Fitting a helical minibinder to an HTH domain-containing protein

A tryptophan whose backbone lies open to hydrogen bonding marks the site on our target, the HTH DNA binding domain-containing protein from Natronobacterium texcoconense. Around it run strands rich in nonpolar side chains. Every structure and binding effect described here is a computed prediction, not a measurement.

The target sequence is: MKRVTFRGRYPESVRHPIHRRITEVDGVSRGKLLAWGPRGSATTLAWYDAESAVVDELLAPIEAVSTVDLIAGDGGTYAFVHQSEYELESAIIELVTGARVVFLPPITFHDSGTVRFEAVGESSSLGEFYADIREYVGCEIERVRPFARRESRGELTERQRDALDAAVAVGYYDVPRTGAVADVAAELDCSRSTAGELIRKAEARVMTAAATSGGISDSV

The starting binder, 63 residues long, is: RKLSDDEFLELARELFDNQIETIEDFLDDTGDDEEDREELLEAIETIREMFDEFLRVYERRQQ

The predicted pose of the binder on its target:
Amino acid sequence: MKRVTFRGRYPESVRHPIHRRITEVDGVSRGKLLAWGPRGSATTLAWYDAESAVVDELLAPIEAVSTVDLIAGDGGTYAFVHQSEYELESAIIELVTGARVVFLPPITFHDSGTVRFEAVGESSSLGEFYADIREYVGCEIERVRPFARRESRGELTERQRDALDAAVAVGYYDVPRTGAVADVAAELDCSRSTAGELIRKAEARVMTAAATSGGISDSV
Amino acid sequence: RKLSDDEFLELARELFDNQIETIEDFLDDTGDDEEDREELLEAIETIREMFDEFLRVYERRQQ
């Protein structure tokens, strides 16, 4: 299996009404879809980087929204939203629900009109999804990771694995080095000290595993 | 209408459980590779961490 990060841009005609509102309302720059119901239910939990009053303004004009409950927290607002129906093209809904891949939260909607999400599946299934979805949205593959424990990380946490992948991508491990901890921190959207700690912990686990197993035979 | 605190938490749990069930169904349908299974179990753990973070925020609001 592989884990792929997609970056997409909807044509305006197929963009979800909530995502359209994010591009229009001042004071919110992104929303994260954290959880969603089974097919046939349009109940979701999301988070917005805005105060509850701004999130109320964001959602108020959407007629399909029938229930909203908001919880303000540090840095933003969690929102339960029930919609009477999905407001996406049925072809896109069928493509997503028929894909033999798993979509991982969060799905991030940005005020630039872009969406970012991850999916896990067999390479063939991911390739089919990508080929099909590109007919409806401007979608690009941002990152591909092997979903094999032994190849990419001993017993790394997801955050440690992401830090290691980011470090490779920015050239942190090039000789001579072409990227710094600051570049890794920017990629991870965290502080330099946090990025440095994640990298060091990932290195310790990988190098310890290699030393105790008699070789670095599966790193790629 | 507004949800009670207990209704809110139960609905949130149901949504996150649906994400987990989706991964579990995918694993049952496609994979018997132990490495793929471990990666999918880690995806489930990530979802549990997201739910735990939501709960911590929610509980702070209720104090």
């Amino acid at each position: 299996m592989k884990r792929v990060t997609f970056r997409g841009r909807y044509p305006e005609s197929v963009r979800h009404p909530i995502h359209r509102r994010i591009t229009e309302v001042d004071g919110v720059s992104r929303g994260k879809l954290l959880a969603w119901g089974p097919r046939g239910s349009a109940t979701t939990l999301a988070w917005y980087d805005a105060e509850s009053a701004v999130v109320d303004e964001l959602l108020a004009p959407i007629e399909a929204v029938s229930t909203v409950d908001l919880i303000a927290g540090d840095g933003g607002t969690y929102a339960f939203v029930h919609q009477s129906e999905y407001e996406l093209e049925s072809a896109i809904i069928e493509l997503v629900t028929g894909a033999r891949v798993v979509f991982l939260p969060p799905i991030t909607f940005h005020d630039s009109g872009t969406v970012r999400f991850e999916a896990v599946g067999e390479s063939s299934s991911l390739g089919e999804f990508y080929a099909d979805i590109r007919e409806y949205v401007g979608c690009e593959i941002e990152r591909v990771r092997p979903f094999a424990r032994r190849e990419s990380r001993g017993e790394l946490t997801e955050r440690q694995r992401d830090a290691l992948d980011a470090a490779v991508a920015v050239g942190y491990y090039d000789v001579p080095r072409t990227g710094a901890v600051a570049d890794v921190a920017a990629e991870l959207d965290c502080s330099r000290s946090t990025a440095g700690e994640l990298i060091r912990k990932a290195e310790a686990r990988v190098m310890t595993a290699a030393a105790t197993s008699g070789g670095i035979s599966d790193s790629v | 209408r507004k949800l009670s605190d207990d209704e809110f938490l139960e609905l949130a749990r149901e949504l996150f459980d649906n994400q987990i069930e989706t991964i579990e169904d995918f694993l049952d349908d496609t994979g018997d590779d132990e490495e793929d299974r471990e990666e999918l179990l880690e995806a489930i753990e990530t979802i549990r961490e997201m739910f735990d973070e939501f709960l911590r925020v929610y509980e702070r609001r209720q104090q």

The binder has two helices. In the first, Phe8, Leu11 and Leu15 gather around target Phe80, while Asn18 and Gln19 hydrogen-bond to the backbone of that tryptophan, target Trp36. In the second, Phe54 rests against target Leu45, Ile71 and Tyr78. Each variant changes the best binder so far, which we call the incumbent.

We first evaluate E38D/A43I, which is predicted to bind more strongly than the starting design. In the second helix, binder Ala43 only grazes target Leu104, whereas isoleucine packs against it. Binder Glu38 has no stable contact, and aspartate just brushes target Lys201. Better nonpolar packing is the likelier explanation, though the changes are not tested separately. Both are carried forward.

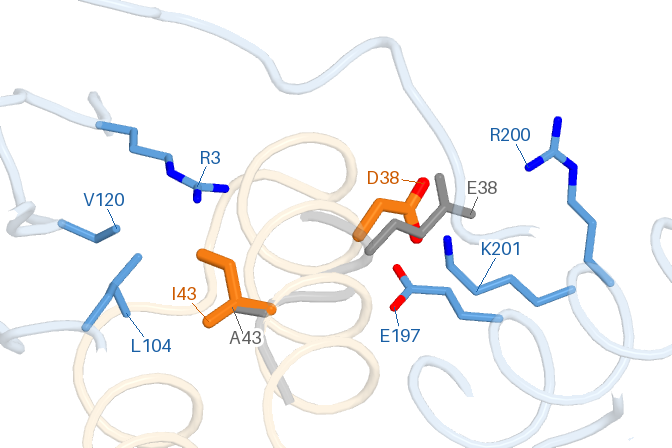
E38D/A43I near target Leu104 and Lys201, with the old binder overlaid on the new pose, old side chains gray, new ones orange and target residues blue. Dashes in these pictures mark polar contacts in a single prediction; the description keeps to bonds found in a majority of the models.

Following F26W/E39I, the binder is predicted to bind far more weakly. Binder Phe26, in the first helix, contacts target Met1, Val101, Val102, Val120 and Gly121. Tryptophan keeps only Val101 and Val102 of these and adds target Arg100. Binder position 39 trades target Ala148 for Met1 and Phe147, and the whole pose shifts. The larger ring may fit poorly, or the lost charge may matter. The incumbent stays.

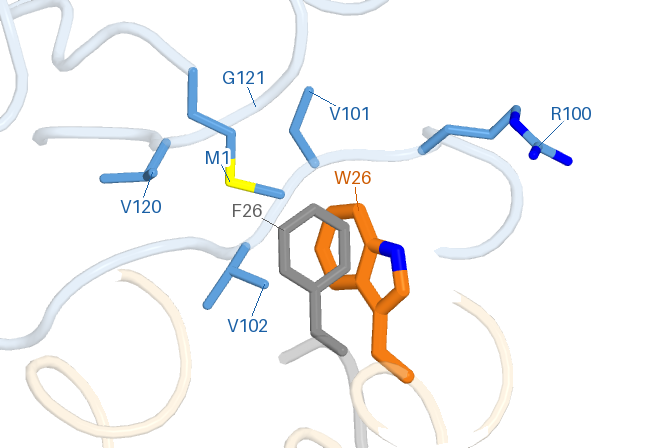
F26W among target Met1, Arg100, Val101 and Val102.

Next we try F16Y/N18Y, and modelled binding holds about steady. Both positions lie in the first helix. Binder Tyr16 meets target Ala35 and Leu45 just as phenylalanine does. Binder Tyr18 covers target Trp36, Gly37 and Pro38, where asparagine packs only against Pro38. The broader contact brings no clear gain, and neither change is kept.

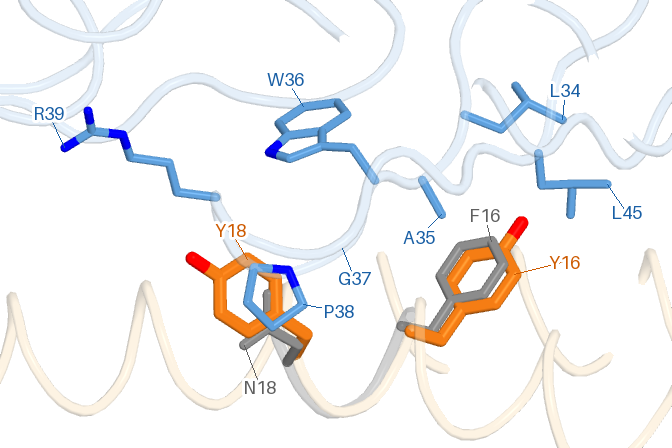
F16Y/N18Y beside target Ala35, Trp36, Pro38 and Leu45.

When you put D36K/E42Q into the binder, predicted affinity falls sharply. In the incumbent's second helix, Asp36 rests against target Met1 and hydrogen-bonds to its backbone, while Glu42 has no consistent partner. The variant cannot be placed reliably on the target, so there are no new contacts to read. Lysine cannot accept a hydrogen bond as aspartate does, which may contribute. Both changes are discarded.

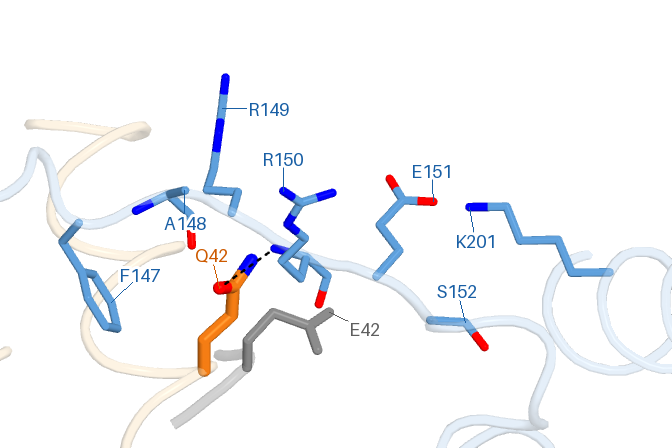
E42Q, drawn with target Phe147, Arg149, Arg150 and Lys201.

Evaluating Q19N/V57A gives stronger predicted binding than the incumbent's. The incumbent's Gln19 simply leans on target Ala35. The shorter asparagine also packs against target Trp36 and hydrogen-bonds to the backbone of target Leu34 and Trp36, suggesting that its amide is better placed along this strand. Binder position 57, in the second helix, touches target Tyr78 as either valine or alanine, and its share of the gain is unknown. This variant becomes the incumbent.

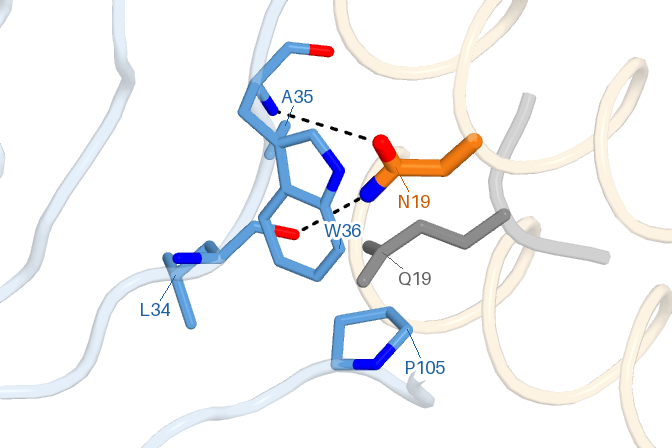
Q19N alongside target Leu34, Ala35 and Trp36.

Following F26P/M50L/R61T, the binder is expected to bind more weakly. Binder Pro26 retains target Val102 but gives up Met1 and Gly121, and proline also tends to disrupt helices. In the second helix, binder Met50 packs against target Leu34 and Pro105, and binder Arg61 against target Ile71. Their shorter replacements scarcely reach the surface. Any of these losses could be responsible, and the incumbent stands.

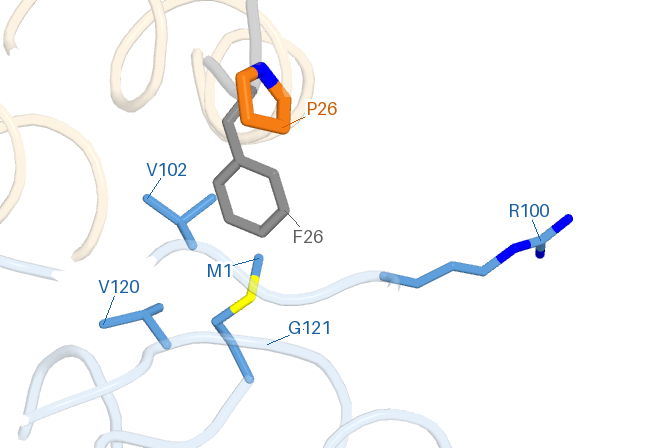
F26P with target Met1, Val102 and Gly121.

We try L11A/E53R, and computed binding rises. In the second helix, binder Glu53 sits near target Asp74, acid beside acid. Arginine only skims target Asp74 and Tyr78, so relief of repulsion is more plausible than a firm new interaction. Meanwhile, shrinking binder Leu11 to alanine keeps target Phe80 and lets go of target Thr43. The gain belongs to the pair, and both changes join the incumbent.

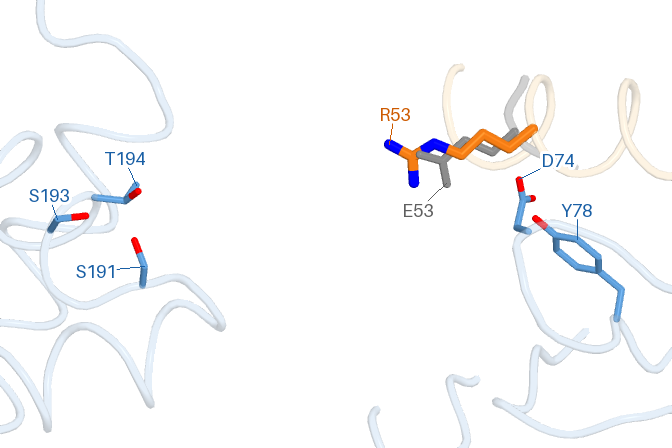
E53R near target Asp74 and Tyr78.

When you put F16M/R53Y into the binder, predicted affinity falls. Binder Phe16 lies against target Leu34, Ala35 and Leu45, but methionine finds no lasting contact. Binder Tyr53 touches target Asp74 and Tyr78 as lightly as arginine does, without the complementary charge. Losing either the ring's packing or that charge could explain the result, and we keep neither change.

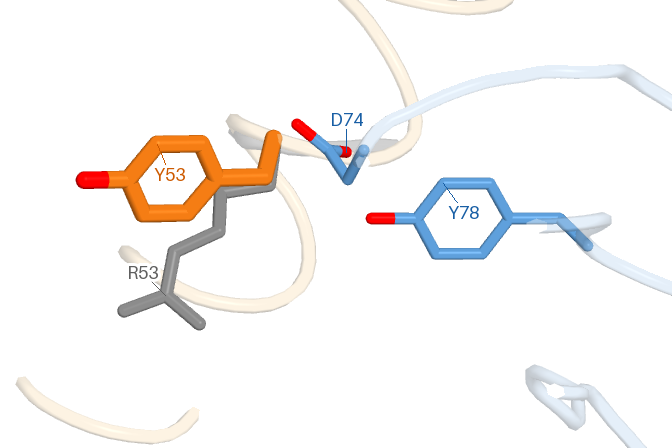
R53Y near target Asp74 and Tyr78, with the old binder overlaid on the new pose.

We evaluate L3F/F54K, which is predicted to bind far more weakly than the incumbent. Binder Phe54 covers target Leu45, Ile71 and Tyr78. Lysine leaves the first two, hydrogen-bonds to Tyr78 and forms salt bridges with target Asp74 and Asp189. In the binder's opening loop, position 3 swaps target Thr67 for Asp69 while keeping Phe80. The pose moves, and binder Asn18 loses its hydrogen bonds to the target backbone. The new salt bridges seem a poor exchange for nonpolar packing. The incumbent remains.

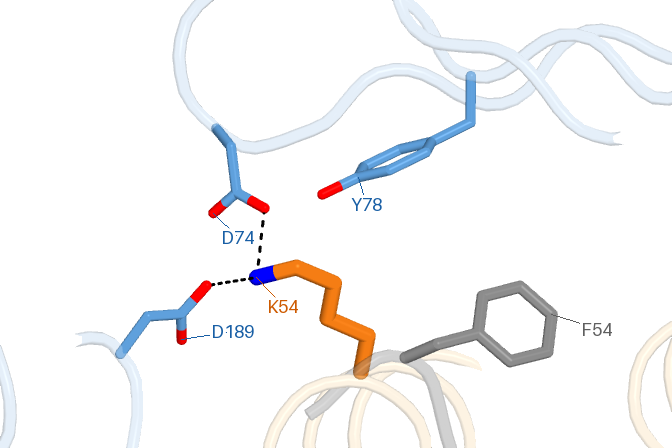
F54K with target Asp74, Tyr78 and Asp189, the old binder overlaid on the new pose.

Following D36N/E39K, modelled binding is weaker. Binder position 36 contacts target Met1 and Phe147 with either side chain. Binder Glu39 forms a salt bridge with target Arg3 while lying near target Glu158. Lysine reverses the arrangement, pairing with Glu158 and facing the positive Arg3, and it also loses target Ala148. The original pairing may be the more valuable, although D36N could contribute. Neither change is retained.

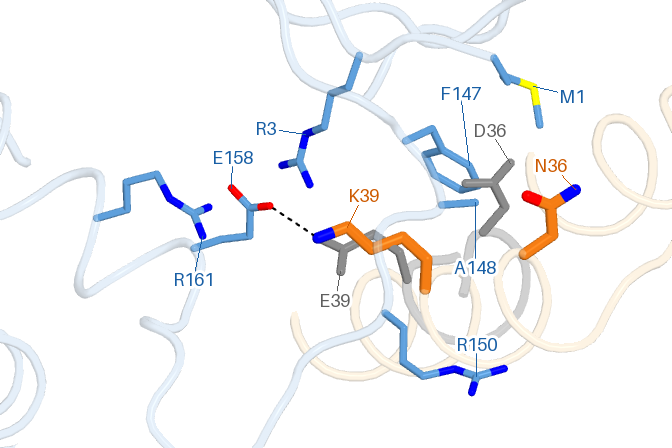
D36N/E39K among target Met1, Arg3, Phe147 and Glu158.

We try F16L/A57T, and computed binding drops. Binder Thr57 contacts target Tyr78 as alanine does. Binder Leu16, like methionine before it, fails to hold the target patch of Leu34, Ala35 and Leu45. Since tyrosine does stay in contact there, the patch appears to call for an aromatic ring, beyond mere hydrophobicity. The incumbent is unchanged.

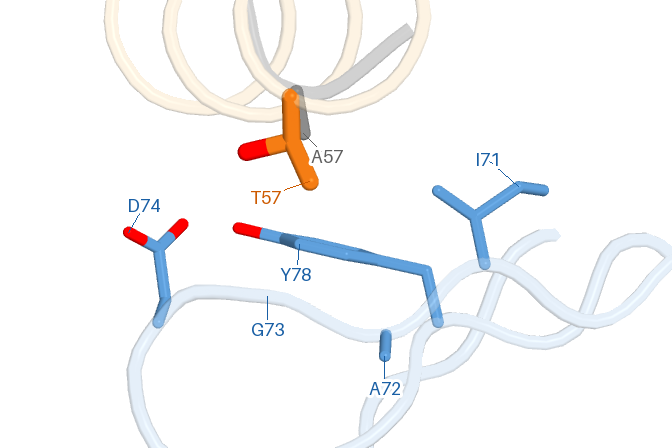
A57T near target Gly73 and Tyr78, with the old binder overlaid on the new pose.

When you put F8Y/F26L into the binder, predicted affinity roughly holds. Binder Tyr8 preserves the ring's contacts with target Asp69, Ile71 and Phe80 and adds a hydrogen bond to the Asp69 backbone. Binder Leu26 keeps target Met1 and Val102 but loses Val120. The changes may both be neutral or may cancel, and they are not adopted.

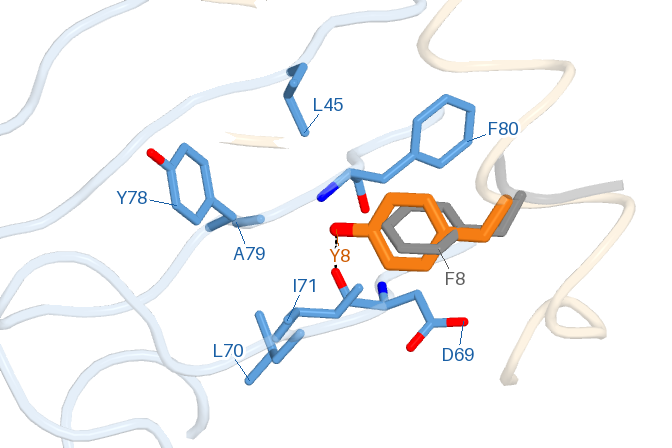
F8Y beside target Asp69, Ile71 and Phe80, with the old binder overlaid on the new pose.

Evaluating K2R/F8Y gives about the same predicted binding as the incumbent's. Binder Lys2, in the opening loop, rests against target Asp69, and arginine turns this into a salt bridge. Binder Tyr8 again bonds to that residue's backbone. Polar groups must shed water to pair up, which may be why these additions yield no net benefit. We stay with the incumbent.

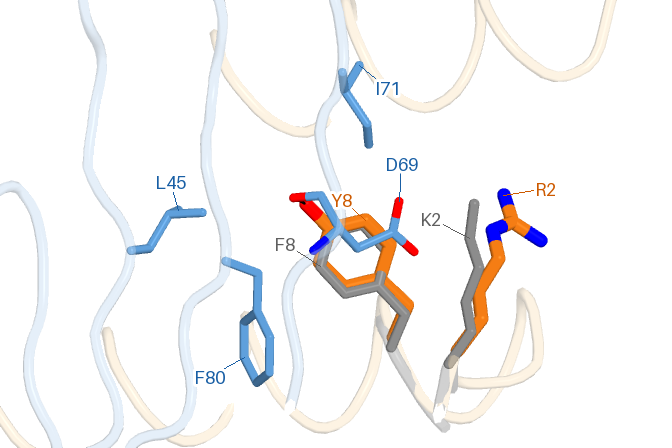
K2R/F8Y with target Asp69, Ile71 and Phe80.

Following D6A/E35D, the binder is expected to bind about as strongly as before. Binder position 6, in the first helix, has no regular target partner in either form. Binder Glu35, in the second, brushes target Ala148, Arg149 and Arg150, and aspartate brushes only Ala148. Such marginal contacts probably contribute little, and the changes are set aside.

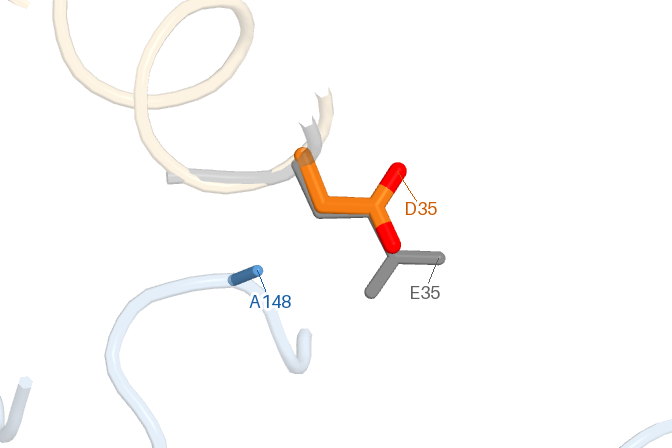
E35D near target Ala148, with the old binder overlaid on the new pose.

We try R1G/L41E/T46D, and modelled binding rises. Binder Arg1, at the chain's tip, grazes target Ser66 and Thr67, while glycine has no stable contact. Binder positions 41 and 46, in the second helix, have none before or after. Elsewhere some contacts appear, such as binder Ile23 with target Leu104, and others vanish, such as binder Leu3 with target Phe80. The contacts do not explain this gain. All three changes are kept.

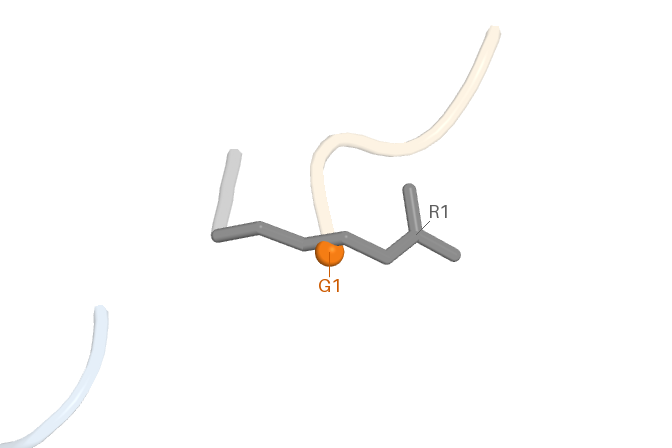
R1G, with the old binder overlaid on the new pose and no target residue near enough to draw.

This variant is the best overall and is predicted to bind far more strongly than the starting design, with a confidently modelled interface. It carries R1G/L11A/Q19N/E38D/L41E/A43I/T46D/E53R/V57A.

Its sequence is: GKLSDDEFLEAARELFDNNIETIEDFLDDTGDDEEDRDELEEIIEDIREMFDRFLRAYERRQQ

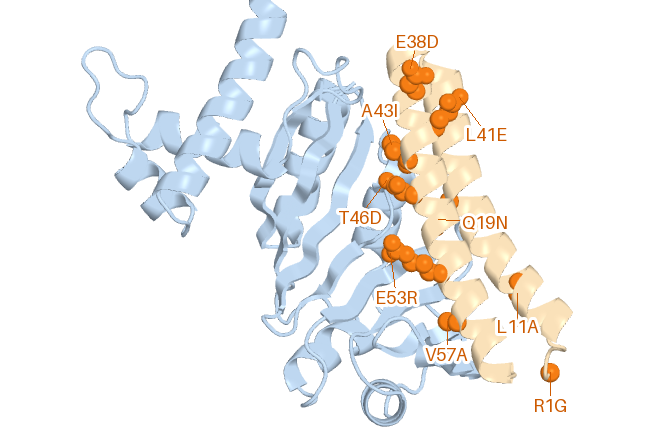
The whole final complex, with the target pale blue, the binder pale orange and side chains that differ from the start as orange spheres.

For this target, the predictions favor broad nonpolar packing joined to hydrogen bonds with the exposed backbone. On the binder's first helix, that means an aromatic ring at 8 and leucine at 15 against target Phe80, an aromatic ring at 16 against target Ala35 and Leu45, and a short amide at 19 beside target Trp36. Binder Asn18 bonds to the same stretch, though tyrosine appears tolerated. Binder position 26 suits phenylalanine, or perhaps leucine, against target Met1 and Val102.

On the second helix, they favor isoleucine at 43 against target Leu104, Ile47 and Met50 over target Pro105, and phenylalanine at 54 across target Leu45, Ile71 and Tyr78. The preferred charges are an acid at binder position 39, near target Arg3, and a base at 53, near target Asp74. They disfavor tryptophan or proline at binder position 26, methionine or leucine at 16, and lysine at 36, 39 or 54, and they show no clear reward for extra polar bonds to target Asp69. Because every variant combines changes, each preference at a single position remains an inference.